Our target is a DUF1820 family protein from Marinicella, possibly just one domain of it.

Target sequence: MKTKSLYRINYITNADVYELYAQSVSSQDMLGFITLSDLLFEVNTQVVIDPVEERLKTEFEGVKTLHIPLHNVLKIEEVEQKQSCKIKALKAHNNITTLSPQPGTKP

Starting nanobody, numbered sequentially along the chain: QVQLQESGGGLVQAGGSLRLSCAASGNPFGLNLMGWYRQAPGKEREFVAAILWNGRTFYADSVKGRFTISRDNAKNTVYLQMNSLKPEDTAVYYCASIADDYWGQGTQVTVSS

Structure prediction before any mutation:
């Protein structure tokens, strides 16, 4: 039974690791998948804007439910507070700890 | 947190082989995507190989066919078998827990011509 919670999900797709936040996670909706609903992307009211979060917000605009194959899931964490969503490219030449947009996707 | 300890580095002649090990402990979810990166003097750190908890692997083009990443989940250890070594493989090799952004201290590999 799920509690009213906030989830942080890390999964891999196309050699990129995405870290997203959702209010609902289920394993019972589609065989072999984890289902995320109510994806969260924050709009920062300060002057500094997180370009990764804005890119992800655009990428998932209009997505009601996201189904992720189980074999791509790295971890699912129940957390108390949302932090910025992340993308990590495995094959980035300079840093796996720095989240950078792909070339040509920066605002 | 995840703790990572690399071993197996050293000096080897070109064409030789070396096997690196990374013993991991700590948060089990941090072990789901483990990898090796390397950094040569004066160069940026670059991706070498990664392995997912289910055994799926990823390789940089420069090492594909020569290096093999593997894991022993019972021992929480990740290996990098390096064959057909070249002088350009000379670098400090770092084990990483990619999902947690956590790194080992590195082990030196030197390939002499």
């Amino acid at each position: 039974m799920k509690t009213k919670s906030l989830y942080r999900i890390n999964y891999i797709t196309n050699a990129d690791v995405y870290e997203l936040y959702a209010q609902s996670v289920s394993s019972q909706d589609m065989l072999g998948f984890i289902t995320l609903s109510d994806l969260l992307f924050e709009v920062n009211t300060q002057v500094v804007i997180d370009p990764v979060e804005e890119r992800l917000k655009t990428e998932f605009e209009g997505v009601k439910t996201l189904h992720i194959p189980l074999h791509n899931v790295l971890k699912i964490e129940e957390v108390e507070q949302k932090q910025s969503c992340k993308i990590k490219a495995l094959k980035a030449h300079n840093n796996i700890t720095t989240l950078s947009p792909q070339p040509g996707t920066k605002p | 947190q995840v703790q990572l300890q690399e071993s197996g580095g050293g000096l080897v002649q070109a064409g030789g082989s070396l096997r690196l090990s990374c013993a991991a402990s700590g948060n089990p979810f941090g072990l789901n995507l483990m990898g090796w990166y390397r950094q040569a003097p004066g160069k940026e750190r670059e991706f070498v190989a990664a392995i997912l908890w289910n055994g799926r692997t990823f390789y940089a083009d420069s090492v594909k066919g020569r290096f093999t990443i593997s894991r022993d989940n019972a021992k929480n250890t990740v290996y990098l078998q390096m064959n057909s070594l070249k002088p350009e493989d000379t670098a400090v090799y770092y084990c990483a827990s990619i999902a947690d952004d956590y790194w080992g201290q590195g082990t030196q590999v030197t390939v002499s011509s």

Every structure and binding outcome here comes from a computer prediction, and none has been measured experimentally.

## Step 1: Leu52→Ala

We begin in the nanobody's CDR2 loop, where Leu52 rests against the target's Ile12. The substitution Leu52→Ala is predicted to be deleterious, so the starting design remains our baseline. The variant cannot be placed reliably, but a lone methyl group probably covers Ile12 less well.

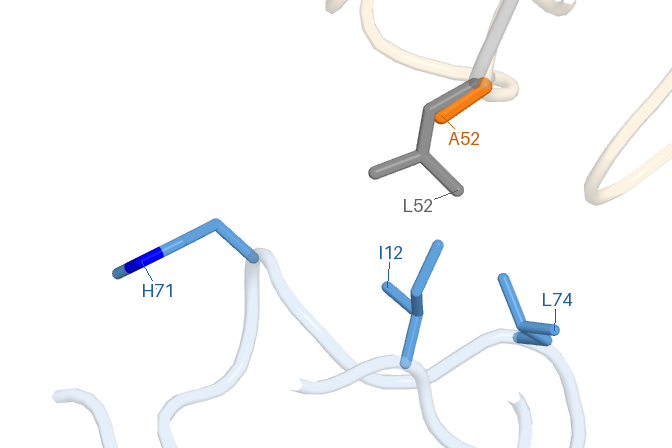
Leu52→Ala overlaid on the baseline pose near target Ile12, His71 and Leu74, with the old side chain gray, the new one orange and target residues blue. Only one of the repeated predictions is pictured each time, with dashes for its possible hydrogen bonds; the text counts only contacts that most of the models share.

## Step 2: Positions 58, 98 and 101

Now we combine Phe58→Gln in CDR2 with Ile98→Lys and Asp101→His in CDR3. Phe58 lies against target Ile12, Ala15 and Leu90. Ile98 touches target Leu90 and hydrogen-bonds through its backbone to target Lys88, which also forms a salt bridge with Asp101.

Predicted binding is sharply reduced, and no dependable pose emerges. Losing two hydrophobic side chains and a charge pair could all contribute.

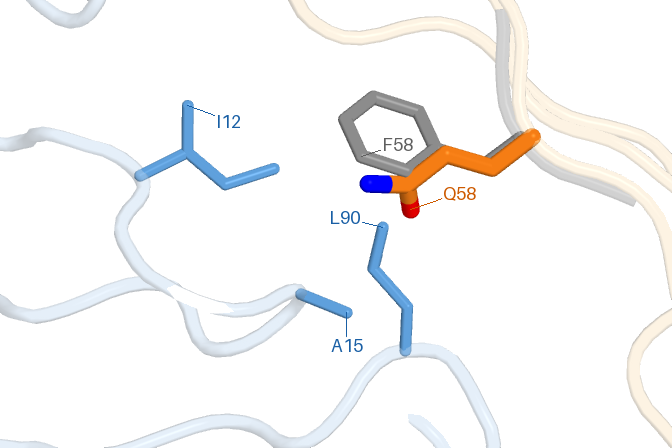
Phe58→Gln overlaid on the baseline pose, with target Ile12, Ala15 and Leu90.

## Step 3: Positions 29, 33 and 99

Next come Phe29→Leu and Leu33→Tyr in CDR1, with Ala99→Pro in CDR3. Phe29 contacts target Lys75, Leu33 contacts target Ile12 and Leu74, and Ala99's backbone hydrogen-bonds to target Lys88.

The set is predicted to be strongly deleterious, and its placement is uncertain. Tyrosine may crowd the interface, and proline restricts the backbone and removes its amide hydrogen, but we cannot separate the effects.

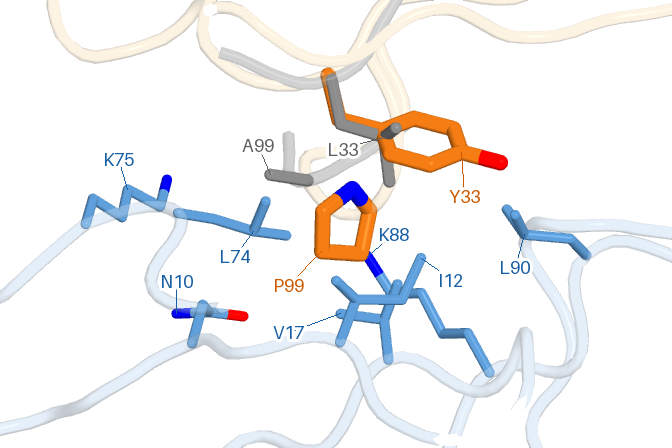
Leu33→Tyr and Ala99→Pro overlaid on the baseline pose, with target Ile12, Leu74, Lys88 and Leu90.

## Step 4: Leu52→Pro

We return to the residue against target Ile12 with Leu52→Pro. Predicted binding is reduced, with no trustworthy arrangement of the complex. Proline is nonpolar, but its ring has little reach and may distort CDR2.

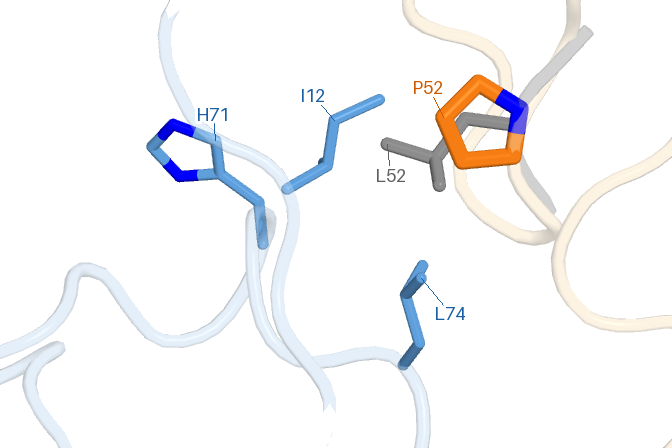
Leu52→Pro near target Ile12, His71 and Leu74.

## Step 5: Phe58→Gly

Phe58→Gly removes the ring that spans target Ile12, Ala15 and Leu90. On its own, this is predicted to be highly deleterious. The pose becomes uncertain, plausibly because one side chain was covering three nonpolar residues, and glycine offers only added flexibility in return.

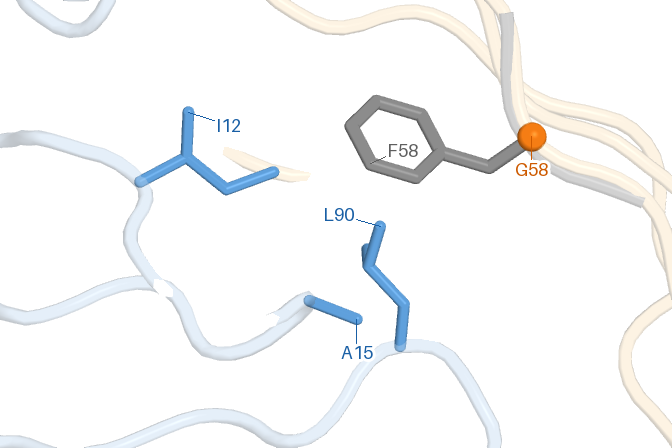
Phe58→Gly overlaid on the baseline pose, with target Ile12, Ala15 and Leu90.

## Step 6: Leu52→Tyr

Leu52→Tyr puts an aromatic ring in place of the leucine touching target Ile12. Here predicted binding is reduced, and the variant finds no convincing position. A broad, rigid ring may fit this spot less easily than an aliphatic chain.

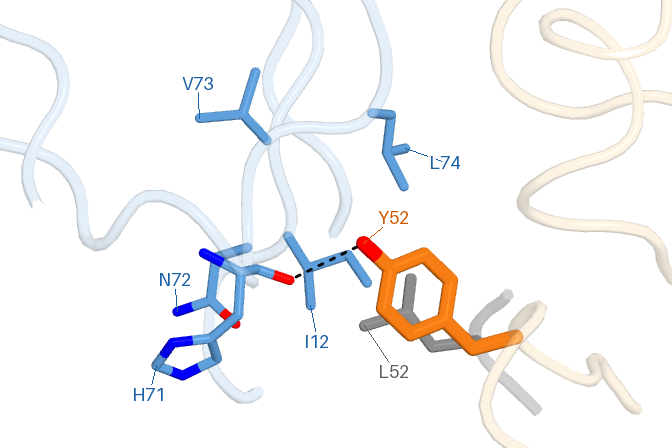
Leu52→Tyr near target Ile12, His71, Asn72 and Leu74.

## Step 7: Positions 33, 52 and 98

This step combines Leu33→Arg, Leu52→Arg and Ile98→Ala. Both leucines touch target Ile12, and Leu33 also reaches target Leu74. Ile98 meets target Leu90 and makes a backbone hydrogen bond to target Lys88.

We see a large reduction in predicted binding, with the pose unresolved. Bringing two charges to a nonpolar surface while trimming Ile98 is probably costly, though no single substitution can be blamed.

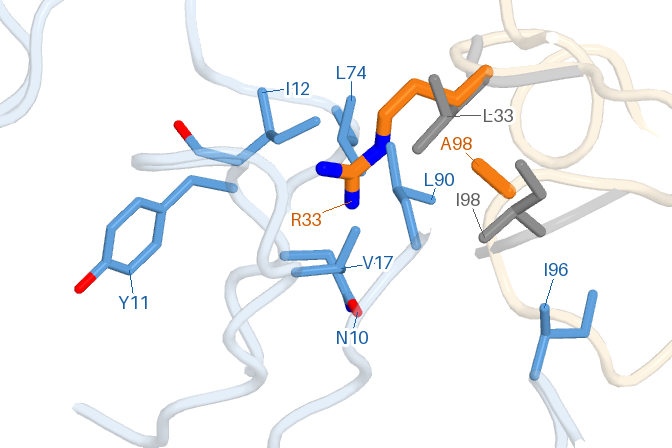
Leu33→Arg and Ile98→Ala overlaid on the baseline pose, with target Ile12, Val17, Leu74 and Leu90.

## Step 8: Positions 28, 52 and 99

Now take Pro28→Thr in CDR1, Leu52→Lys and Ala99→Val. Pro28 has no consistent target contact, Leu52 touches target Ile12, and Ala99 makes its backbone hydrogen bond to target Lys88.

The combination is predicted to be beneficial, and all three substitutions enter the baseline. The pose shifts. Lys52 lies along target Ile12 and Leu74 and hydrogen-bonds to the backbone of target His71. Val99 keeps the Lys88 bond and adds contacts with target Asn10, Leu74 and Lys75, while Thr28 makes no lasting contact.

Elsewhere, Leu33 gains target Leu90, Asp101 gains a salt bridge to target Lys86, and the framework's Tyr37 loses its hydrogen bond to the Leu90 backbone. Valine may fill space that alanine left open, and lysine's hydrocarbon stem may stand in for leucine, but the credit belongs to the set.

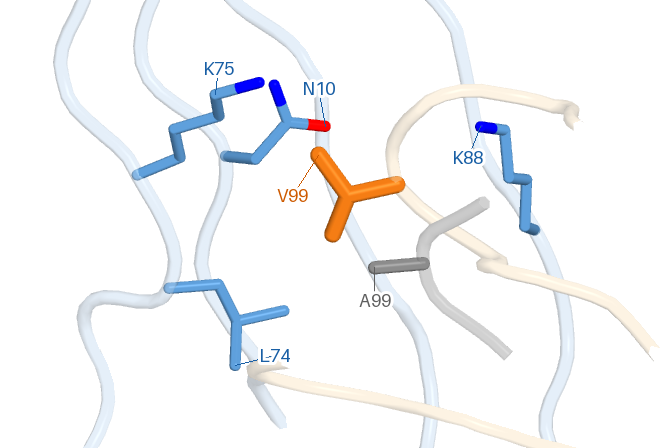
Ala99→Val with target Asn10, Leu74, Lys75 and Lys88.

## Step 9: Positions 53, 54 and 58

Within CDR2, we make Trp53→Ile, Asn54→Asp and Phe58→Tyr. In the current pose, neither Trp53 nor Asn54 consistently touches the target, while Phe58 still covers target Ile12, Ala15 and Leu90.

Predicted binding is improved, and we carry all three forward. Tyr58 keeps the same partners, as its similar ring would suggest. Ile53 has no regular contact, Asp54 grazes target His71, and the nanobody's Arg56 gains a hydrogen bond to the His71 backbone. The loop may sit more favorably, although we cannot say which substitution is responsible.

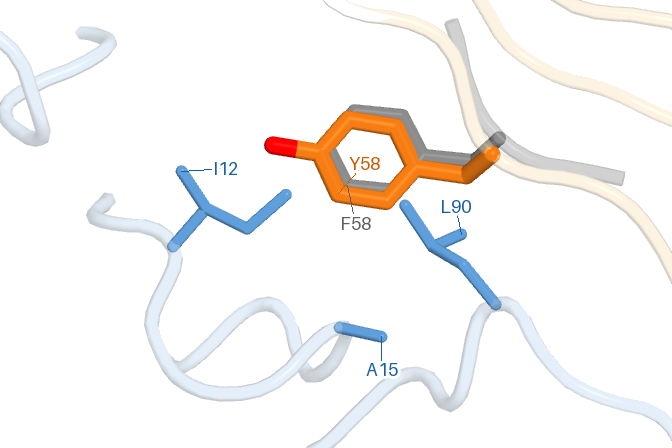
Phe58→Tyr with target Ile12, Ala15 and Leu90.

## Step 10: Positions 54, 98 and 99

Next are Asp54→Thr, Ile98→Trp and Val99→Tyr. Asp54 only brushes target His71. Ile98 and Val99 both make backbone hydrogen bonds to target Lys88, with Ile98 touching target Leu90 and Val99 touching target Asn10, Leu74 and Lys75.

Predicted binding is greatly reduced, and the complex has no reliable pose. Two adjacent, bulky rings may keep the CDR3 backbone from approaching Lys88.

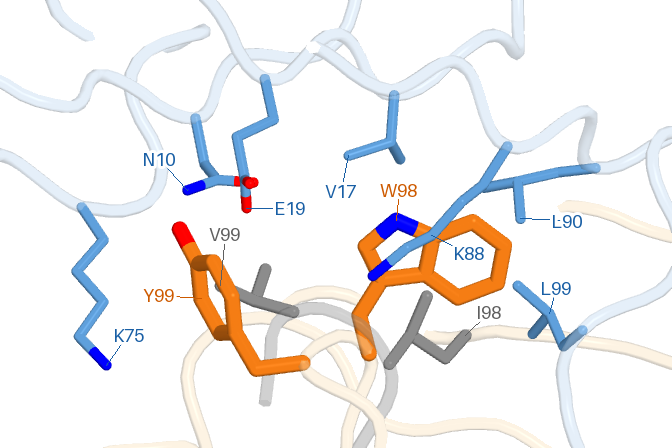
Ile98→Trp and Val99→Tyr overlaid on the baseline pose, with target Asn10, Lys75, Lys88 and Leu90.

## Step 11: Leu33→Arg

Leu33 now sits against target Leu74 and Leu90, and we try Leu33→Arg alone. It is predicted to be severely deleterious. We have no dependable contacts to inspect, but a charged group would be poorly solvated between two leucines.

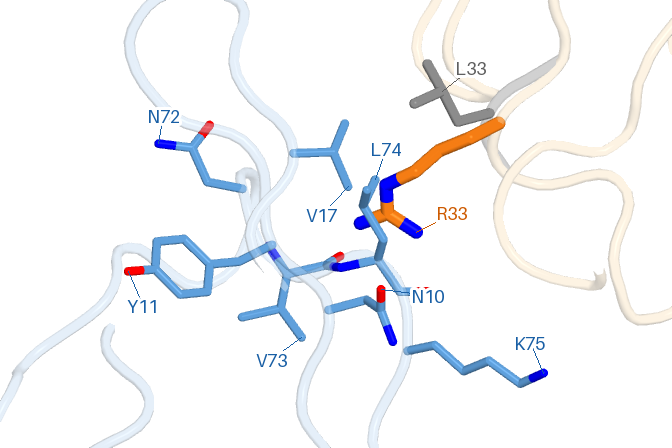
Leu33→Arg overlaid on the baseline pose, with target Val17, Leu74 and Lys75.

## Step 12: Lys52→Ile

In this baseline, Lys52 touches target Leu74 and hydrogen-bonds to the backbone of target His71. With Lys52→Ile, predicted binding is improved, and isoleucine is carried forward.

The pose shifts again. Ile52 gives up both lysine contacts and settles against target Ile12, while the nanobody's Ala50 gains target Leu90 and its Arg56 leans on His71. A medium-sized aliphatic group appears to suit this site, covering nonpolar surface without bringing a charge.

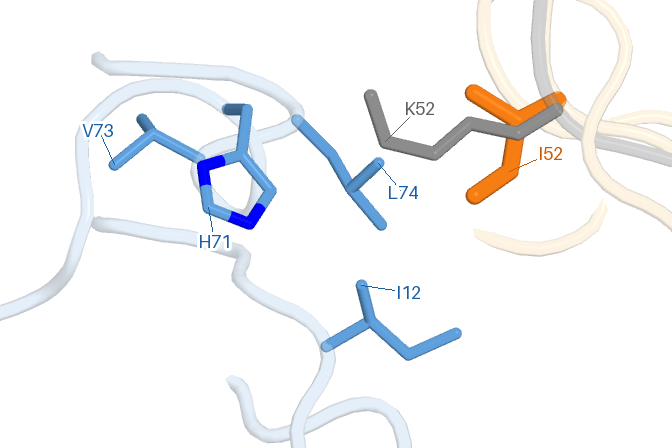
Lys52→Ile with target Ile12, His71, Val73 and Leu74.

## Step 13: Positions 30, 59 and 98

Consider Gly30→Gln in CDR1, Tyr59→Ile in CDR2 and Ile98→Asp. Gly30 has no persistent contact, Tyr59 skims target Leu90, and Ile98 retains its backbone hydrogen bond to target Lys88.

Together they are predicted to be deleterious. Gln30 makes no regular contact, Ile59 grazes target Leu90 and Lys91, and Asp98's backbone bonds to target Lys75 instead of Lys88. Val99 also loses its Lys88 bond, and the contacts Ala50 and Arg56 just gained disappear. Releasing CDR3 from Lys88 may explain much of the cost.

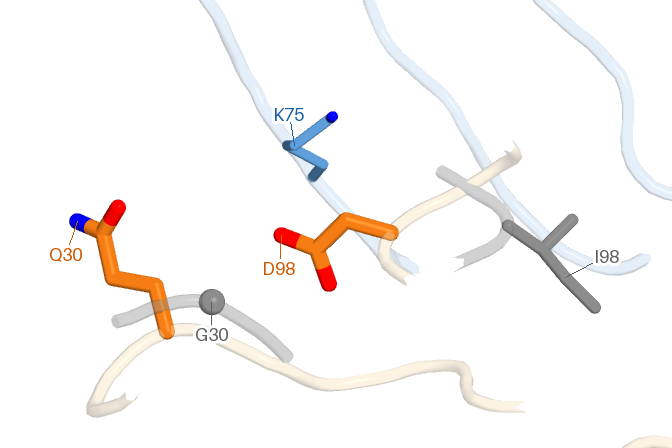
Ile98→Asp and Gly30→Gln near target Lys75, with the baseline nanobody overlaid on the new pose.

## Step 14: Positions 50, 59 and 99

Here we pair Ala50→Thr and Tyr59→Leu in CDR2 with Val99→Ala. Ala50 contacts target Leu90, which Tyr59 touches only lightly. Val99 meets target Asn10 and Leu74, and its backbone bonds to target Lys88.

The result is a steep reduction in predicted binding and an ill-defined pose. Threonine may crowd Leu90 while alanine gives up valine's packing. The starting design accommodated Ala99, however, so that reversion may not be the whole explanation.

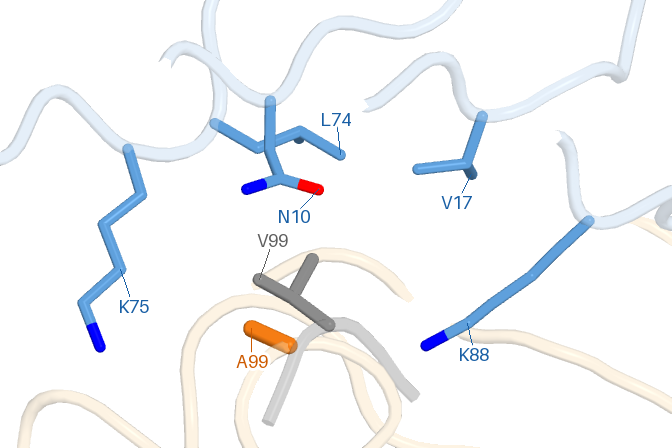
Val99→Ala overlaid on the baseline pose, with target Asn10, Leu74 and Lys88.

## Step 15: Leu33→Lys

Leu33→Lys replaces the side chain against target Leu74 and Leu90. Predicted binding is again heavily reduced, without a credible pose. Position 52 accommodated lysine, perhaps because its tip found a hydrogen-bond partner, whereas position 33 seems to offer no such relief.

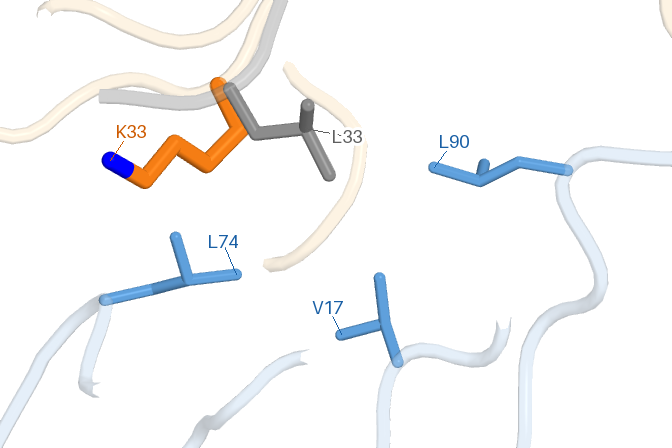
Leu33→Lys overlaid on the baseline pose, with target Val17, Leu74 and Leu90.

## Step 16: Asn32→Phe

In CDR1, Asn32 touches target Leu74 and hydrogen-bonds to its backbone. Asn32→Phe is predicted to be deleterious. The ring rests on target Leu74 and Lys75, but the hydrogen bond is gone. The extra nonpolar contact apparently does not pay for leaving a backbone group without its partner.

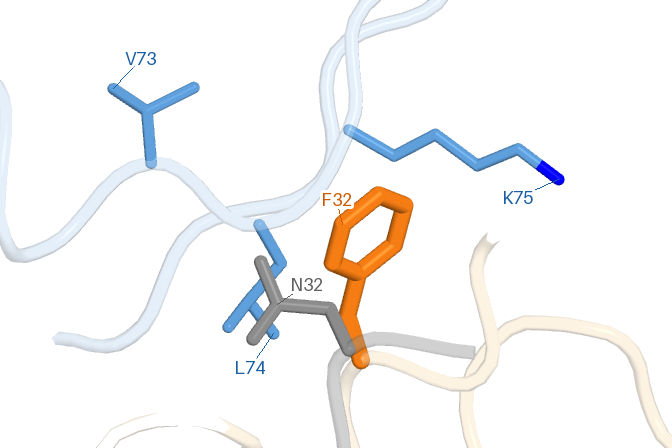
Asn32→Phe with target Val73, Leu74 and Lys75.

## Step 17: Asp101→Glu

Asp101 forms salt bridges with target Lys86 and Lys88, and Asp101→Glu lengthens it by one carbon. This is predicted to be roughly neutral, so we keep aspartate.

Glu101 preserves both bridges and adds packing against Lys88. Elsewhere, the nanobody's Asp61 gains a hydrogen bond to target His93, while its Lys64 approaches the like-charged target Lys91. The flexible lysines can probably accommodate either acid.

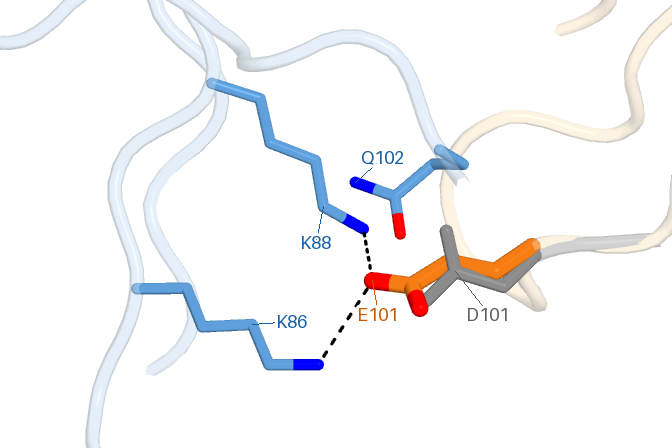
Asp101→Glu with target Lys86, Lys88 and Gln102, the baseline nanobody overlaid on the new pose.

## Step 18: Positions 33, 98 and 100

We combine Leu33→Gln with Ile98→Val and Asp100→Ser in CDR3. Leu33 contacts target Leu74 and Leu90, Ile98's backbone bonds to target Lys88, and Asp100 forms a salt bridge with target Lys75.

These substitutions are predicted to be very deleterious, leaving the pose undetermined. A polar group at position 33 and the lost charge are both plausible causes, though neither is isolated here.

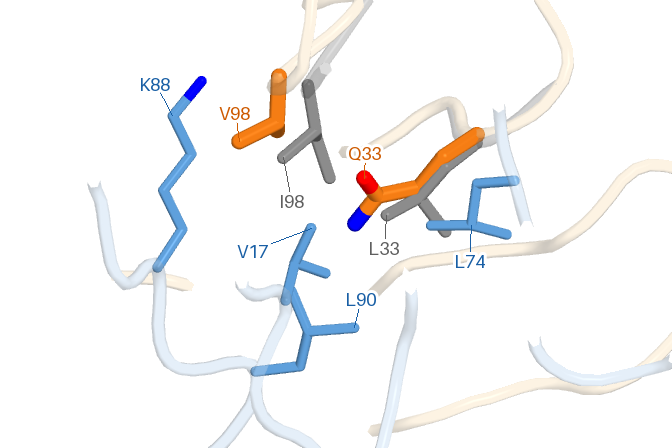
Leu33→Gln and Ile98→Val overlaid on the baseline pose, with target Val17, Leu74, Lys88 and Leu90.

## The resulting design

The best design is the baseline from step 12, carrying Pro28→Thr, Leu52→Ile, Trp53→Ile, Asn54→Asp, Phe58→Tyr and Ala99→Val. Its predicted binding is greatly improved over the start, with moderate confidence in the modelled interface.

Final sequence: QVQLQESGGGLVQAGGSLRLSCAASGNTFGLNLMGWYRQAPGKEREFVAAIIIDGRTYYADSVKGRFTISRDNAKNTVYLQMNSLKPEDTAVYYCASIVDDYWGQGTQVTVSS

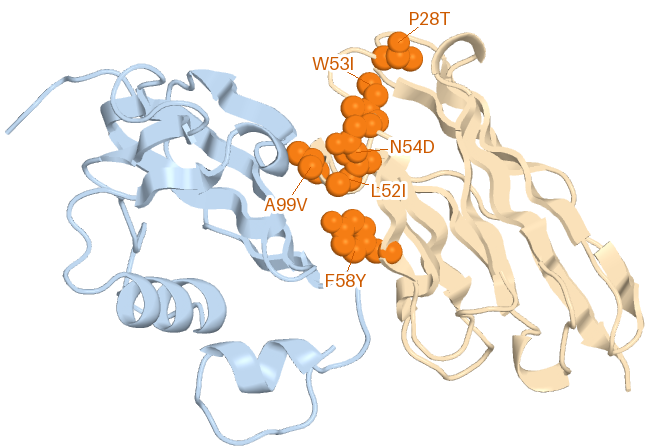
The whole final complex, with the target pale blue, the nanobody pale orange and side chains that differ from the start as orange spheres.

## What this target wants

The predictions favor nonpolar coverage of target Ile12, Ala15, Leu74 and Leu90. On the nanobody, that means leucine at 33, a medium aliphatic residue such as isoleucine at 52, and an aromatic ring at 58. Ala50 and the framework's Phe47 add contact with Leu90, and Val99 meets target Asn10 and Leu74.

Around that patch, they favor specific polar partners: Asn32 for the target's Leu74 backbone, Arg56 for its His71 and Asn72, and the backbone of Ile98 and Val99 for its Lys88. Asp100 pairs with target Lys75, and either acid at 101 pairs with target Lys86 and Lys88.

They argue against a positive charge at 33, alanine, proline or tyrosine at 52, losing the ring at 58, and trading Asn32's hydrogen bond for bulk. Bulky or charged residues at 98, and tyrosine or proline at 99, also look unfavorable, although that evidence comes only from combined substitutions.